The target was a carboxyltransferase domain-containing protein from Actinomycetes, possibly a single domain of it.

Target sequence: MVPPRPLTALRVAPGPRADWFSPAAAHALTSTSWTVQPASDRTGVRLGGNALGRRIGDLPSEPTVIGAIQVPPDGQPIVLGPDAGVSGGYPVLAVVLDADVDALAQVRPGEQVRFRWA

Starting nanobody, numbered sequentially like the target: QVQLVESGGGLVQPGGSLRLSCAASGSGFGEYTMGWYRQAPGKQRELVAHINFVGETEYADSVKGRFTISRDNAKNTVYLQMNSLKPEDTAVYYCNERRYSLDYSRRRLKPGPDSWGQGTQVTVSS

A model of the two together, with the target as the first chain:
Amino acid sequence: MVPPRPLTALRVAPGPRADWFSPAAAHALTSTSWTVQPASDRTGVRLGGNALGRRIGDLPSEPTVIGAIQVPPDGQPIVLGPDAGVSGGYPVLAVVLDADVDALAQVRPGEQVRFRWA
Amino acid sequence: QVQLVESGGGLVQPGGSLRLSCAASGSGFGEYTMGWYRQAPGKQRELVAHINFVGETEYADSVKGRFTISRDNAKNTVYLQMNSLKPEDTAVYYCNERRYSLDYSRRRLKPGPDSWGQGTQVTVSS
């Protein structure tokens, strides 16, 4: 019998487009328990929860990093994985710290993920 | 580039109070974790308190209940209210902004380099 994995808050730093989000959205990122969605894979961990509000507008494509938390128009974050493309067009609210990124490879659909600001 | 300037240090008797201020200038204030560190002679610099950009705080055990960190994003300033001061609080106090950089070649966020102020001396003398 394998005991349940304890929920550990993954540490995040502000992303390059954190200014596209209100303080309420930044707070909601860390106050929500996010459910890992079935469509998650090595390109990204897709999260379901309290939708994050974001600025409306065109965003030029920008380089990506592993652990970037992108927020599409539906407000449901995607945490970029190792197979993610080198550029993307969704605003990045936050980035998971390097020391915490490998924990994302261990999450499974239906599990909970939480974040905390570093 | 963010520049940090501390003020409010000085000489105070045990049990006294001081309020340190750290004025930040440049872009990026309010988006990063800010903190106060201190360094006594012959010791390594240690964390005193930090506050993230949503206002969540953390304190060293040695100062809990006596020190309060706060921020005023409209003034780009972080404060440390120090009450019930003790001789062991004697140190140079440094304001810090924890910084991270995007390493696109490794596609990872990594720490550093932080921004540091020049320090302000606090002396608690009986």

All structures and binding effects here came from computation, not experiment.

Candidate 1 carried F53V, in CDR2, where the phenylalanine had rested against target P14, A26 and W117. Computed binding went up, making this the running best. V53 touched only W117, but binder Y100 gained target A118 and binder L102 gained target V95. The smaller side chain may have let CDR3 settle closer.

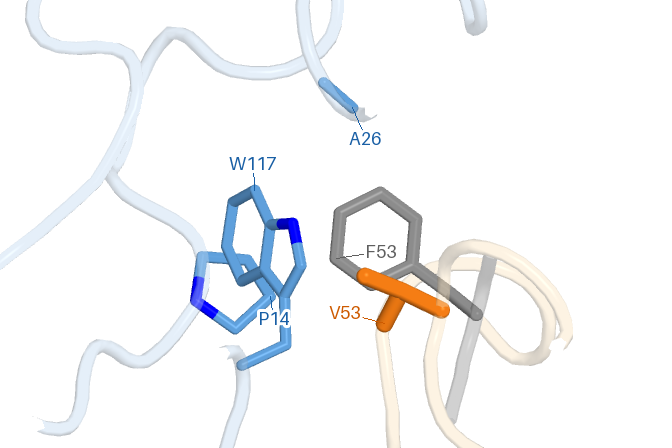
F53V beside target P14, A26 and W117, with the old side chain gray, the new one orange and target residues blue. Only one of the repeated predictions is pictured each time, with dashes for its possible hydrogen bonds; only those that persist from model to model count as bonds in the text.

Candidate 2 introduced D103P at a CDR3 aspartate that only grazed target V65. It was far inferior by the score and was dropped. No reliable binding pose emerged. Proline restricts the backbone and may have distorted the loop between binder L102 and Y104.

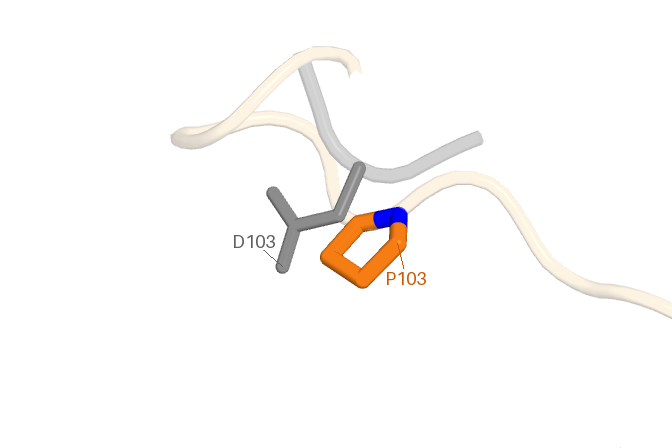
D103P overlaid on the earlier design's pose, with no target residue near enough to draw.

Candidate 3 made Y100F in CDR3, where the tyrosine lay against target A13, L97 and A118. Computed binding held steady, and the mutation was not kept. F100 met the same three residues, suggesting that this nonpolar patch had little use for the hydroxyl.

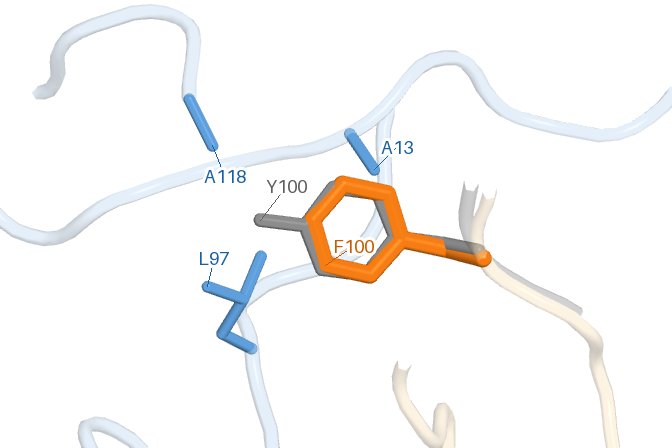
Y100F with target A13, L97 and A118.

Candidate 4 combined V54F/R107Y. In CDR2, V54 had touched target A26, H27 and W117. In CDR3, R107 had hydrogen-bonded to target T64 and the backbones of A84 and G85, touched V86, and paired backbone to backbone with I66. The combination was predicted to boost binding and became the running best. F54 reached target P14, A18, A26, L93 and W117, while Y107 retained the backbone pairing and lay against I66 and V86. Covering that hydrophobic patch with F54 plausibly outweighed the lost hydrogen bonds, though neither mutation was tested alone.

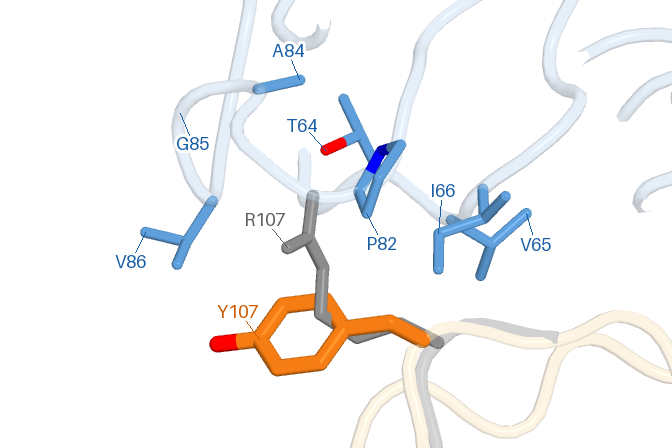
R107Y among target T64, I66, A84, G85 and V86.

Candidate 5 carried E31W/F54V/Y100F/Y107R, undoing both preceding mutations. E31, in CDR1, had no consistent target contact, Y100 touched target A13 and L97, and F54 and Y107 sat as just described. This candidate was superior by the score and took over as the running best. W31 covered target P14, A18, F21, A26, L93 and W117, largely the patch that F54 had occupied, and R107 regained its hydrogen bonds. Only E31W separated this sequence from candidate 3, so the tryptophan earned the credit, probably by burying nonpolar surface that glutamate could not.

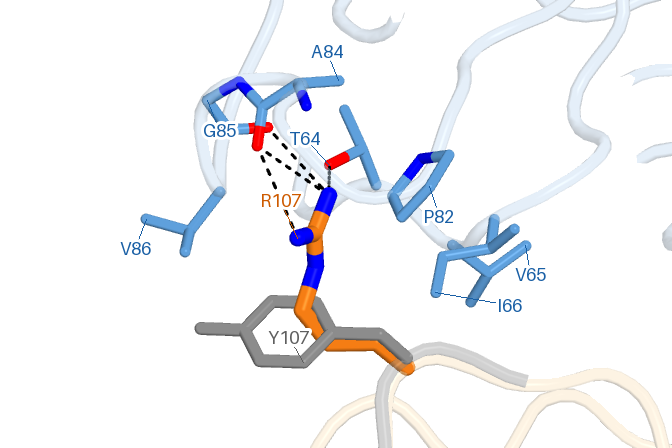
Y107R among target T64, I66, A84, G85 and V86.

Candidate 6 was N52Y/V54P/Y104F/R107K. N52, in CDR2, had touched target W117 and hydrogen-bonded to its backbone, and Y104 had lain on target P63, T64 and V65. V54 and R107 had their restored contacts. Computed binding fell sharply, and the candidate was discarded. Y52 hardly reached W117, P54 touched only W117, F104 lost steady contact, and K107 retained just the backbone pairing. Losses across both loops probably added up.

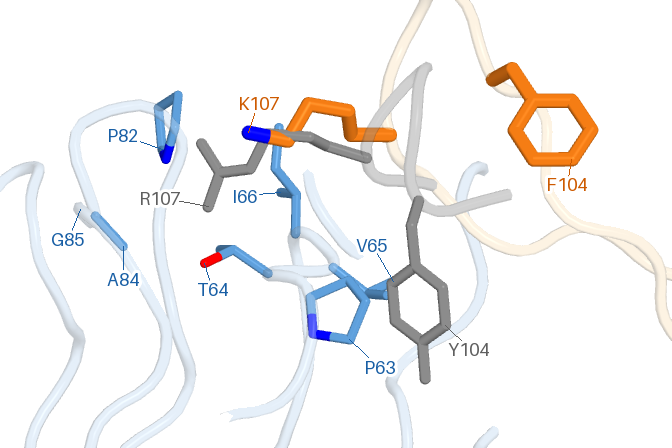
R107K and Y104F near target P63, T64, V65, I66, A84 and G85.

Candidate 7 carried Y32W/Y104A/R107K/L109Q. Y32 had touched target P14, L109 had touched target V95 and L97, and Y104 and R107 had flanked target T64. It was expected to be a weaker binder and was set aside. W32 still met P14, but A104 lost contact, K107 lost target G85 and V86, and Q109 lost L97. Thinner nonpolar packing along CDR3 was a possible cause.

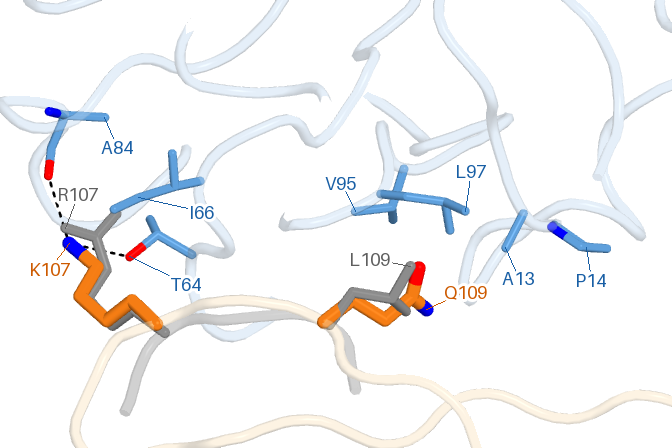
R107K and L109Q with target T64, I66, A84, V95 and L97.

Candidate 8 made Y32E, replacing the CDR1 ring beside target P14. Predicted binding was essentially unchanged, so the running best stood. E32 only brushed P14, while binder W31 picked up target S22. The ring at position 32 seemed dispensable.

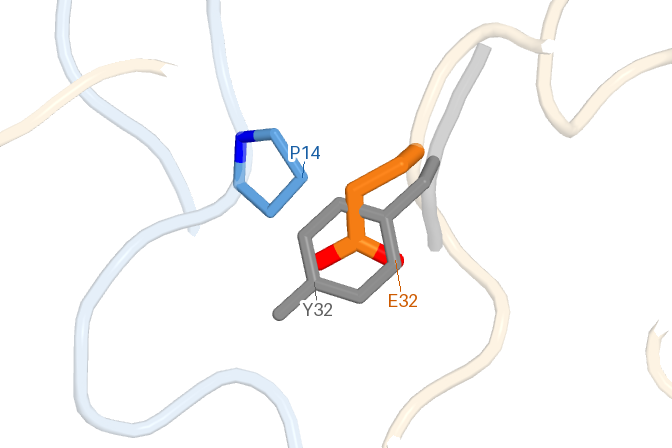
Y32E next to target P14.

Candidate 9 joined Y32M/R98K/F100Y/L102Q. Y32 had touched target P14, and binder R98 had touched target A118. F100 had met target A13, L97 and A118, and L102 target P16, V65 and V95. The candidate was level by the score and was not adopted. M32 barely reached P14, K98 and Y100 lost A118, and Q102 lost V95. These contacts were perhaps peripheral.

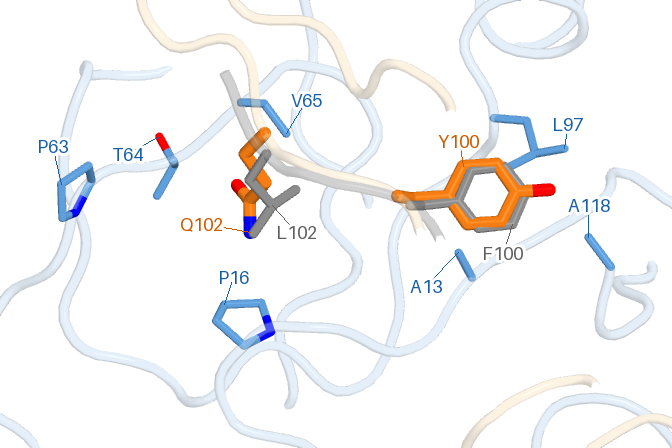
L102Q and F100Y with target A13, P16, V65, L97 and A118.

Candidate 10 introduced R108Y at a CDR3 arginine that only skimmed target V65 and D98. Computed binding hardly moved, and the arginine stayed. Y108 leaned on D98, with no evident benefit. The salt bridges that R108 had made in the starting design were already absent from the running best, so there was probably little to lose.

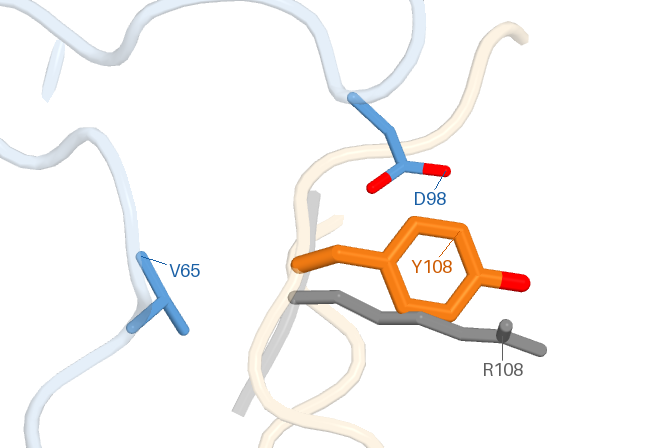
R108Y beside target V65 and D98.

Candidate 11 was N52R/V54A/R98S/Y104R. N52 and V54 had both contacted target W117, binder R98 had met target A118, and Y104 had covered target P63 to V65. The set was predicted to diminish binding greatly and was rejected. With no dependable pose, contacts could not show which mutation mattered.

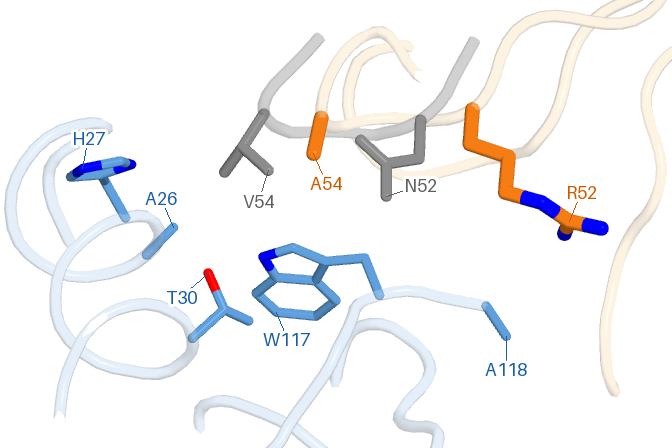
V54A and N52R with target A26, H27, T30, W117 and A118.

Candidate 12 carried Y32F/V54L/F100Y/R107H. Y32 had met target P14, V54 target A26, H27 and W117, and F100 the patch around target L97, while R107 had held its hydrogen-bond network. Computed binding went down, leaving the running best in place. F32 and L54 preserved their contacts, but Y100 lost target A118, H107 no longer reached target A84, G85 or V86, and binder N52 lost its hydrogen bond. Since F100Y was tolerated elsewhere, the missing hydrogen bonds were likelier causes.

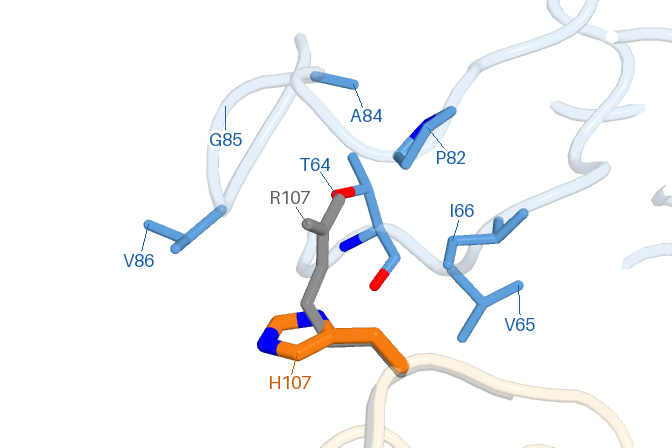
R107H among target T64, I66, A84, G85 and V86.

Candidate 13 combined N52M/Y104D/R107Y/R108S. N52 had bonded to target W117, Y104 and R107 had flanked target T64, and R108 had barely met target V65 and D98. It was expected to be a much weaker binder and was dropped. M52 and D104 made no lasting contact, and Y107 lost the side-chain hydrogen bonds, although S108 formed one with target D98. Binder D103 also came near D98, possibly adding charge repulsion to the losses.

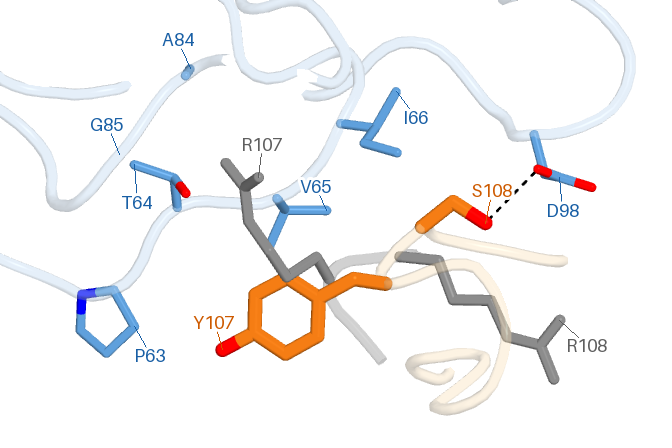
R107Y and R108S with target T64, V65, I66 and D98.

Candidate 14 made T33N/F100L. T33, in CDR1, had hydrogen-bonded to the backbone of target A118, and F100 had rested on target A13, L97 and A118. Computed binding dropped steeply, and neither mutation was kept. Both new side chains barely reached the target, and binder W31 lost target A18, F21 and A26. Loosening these neighboring contacts may have shifted the tryptophan partly off its patch.

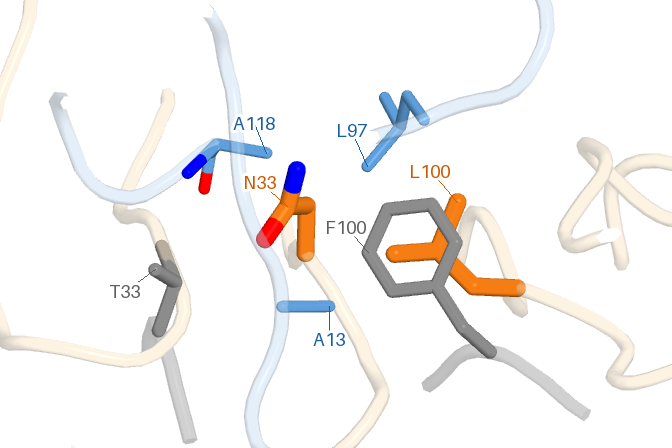
F100L and T33N with target A13, L97 and A118.

Candidate 15 carried F100Y/L102F. F100 had touched target A13, L97 and A118, and L102 target P16, V65 and V95. The pair made no clear difference to predicted binding and was not retained. Y100 gave up A118, while F102 added target G15 to leucine's contacts. A ring apparently fitted there without offering an advantage.

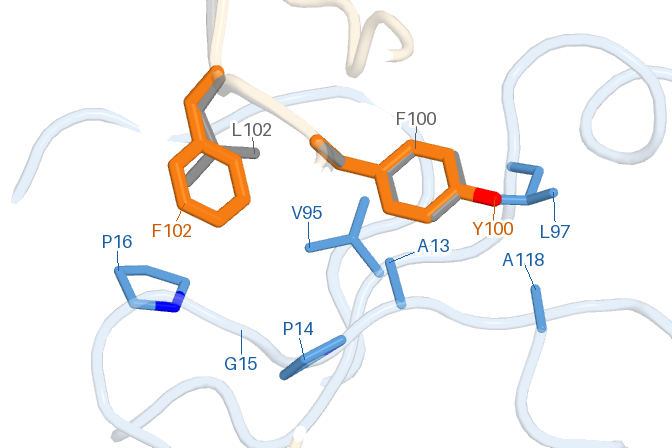
L102F and F100Y with target A13, G15, P16, V95, L97 and A118.

Candidate 16 was Y32N/F100W/L102F/Y104K. Y32 had met target P14, F100 and L102 had covered the nonpolar surface around target V95 and L97, and Y104 had lain on target P63 to V65. By the score it was comparable to the running best, which stood. W100 preserved phenylalanine's contacts, but N32 only grazed P14, F102 touched just V65, and K104 had no stable contact. The contacts did not explain this tolerance, which cautioned against blaming position 104 alone for earlier declines.

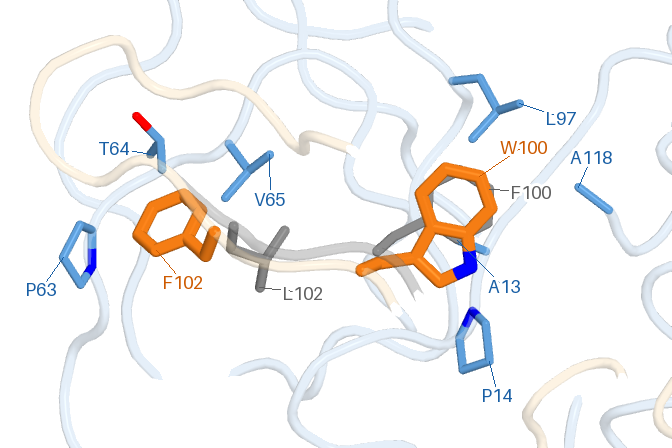
F100W and L102F with target A13, V65, L97 and A118.

Candidate 17 joined V53F/L102W. V53 had touched target W117, and L102 target P16, V65 and V95. It was inferior by the score and was discarded. F53 lay on target P23 and A26 instead of W117, and W102 added target G15, while binder F100 lost target A118 and binder L109 lost target L97. The added bulk may have displaced CDR3, consistent with candidate 1, though the two mutations were not separated here.

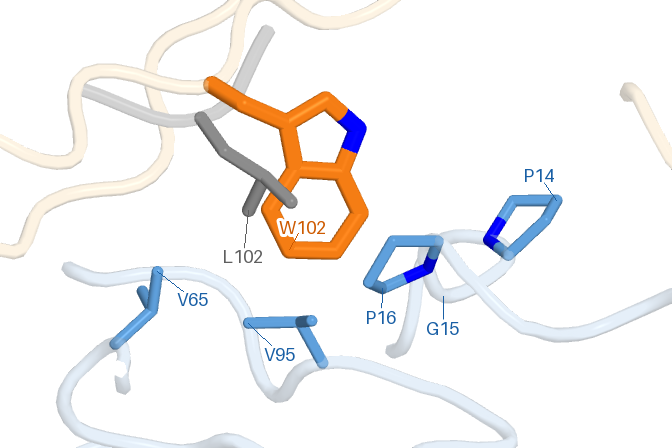
L102W among target P14, G15, P16, V65 and V95.

The overall best was candidate 5, which differed from the start by E31W/F53V/Y100F. It was far superior to the start by the score, and its interface was predicted with confidence.

Final sequence: QVQLVESGGGLVQPGGSLRLSCAASGSGFGWYTMGWYRQAPGKQRELVAHINVVGETEYADSVKGRFTISRDNAKNTVYLQMNSLKPEDTAVYYCNERRFSLDYSRRRLKPGPDSWGQGTQVTVSS

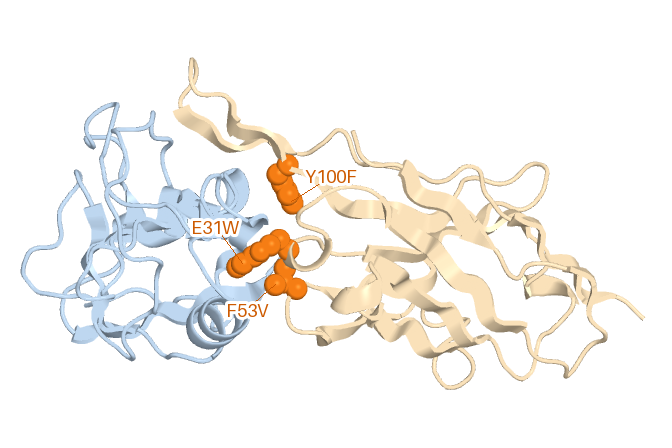
The final complex, with the target pale blue, the binder pale orange and side chains that differ from the start as orange spheres.

The predictions favored a large aromatic side chain on the target's hydrophobic patch of P14, A18, F21, A26, L93 and W117, best supplied by binder W31, with the smaller valine at binder position 53. They also favored keeping binder T33 and N52, whose short polar side chains bonded to the target backbone at A118 and W117, although neither was changed alone.

In CDR3, the models preferred an aromatic residue at position 100 against target A13 and L97, and leucine at 109 against target V95 and L97. Arginine at 107 reached the target backbone at A84 and G85; lysine and histidine appeared only in candidates predicted to be weaker. Binder positions 32 and 108 were permissive, as to a degree were 102 and 104. The predictions argued against proline at 103, the bulky pair V53F/L102W, the pair T33N/F100L, and replacing N52 and Y104 together.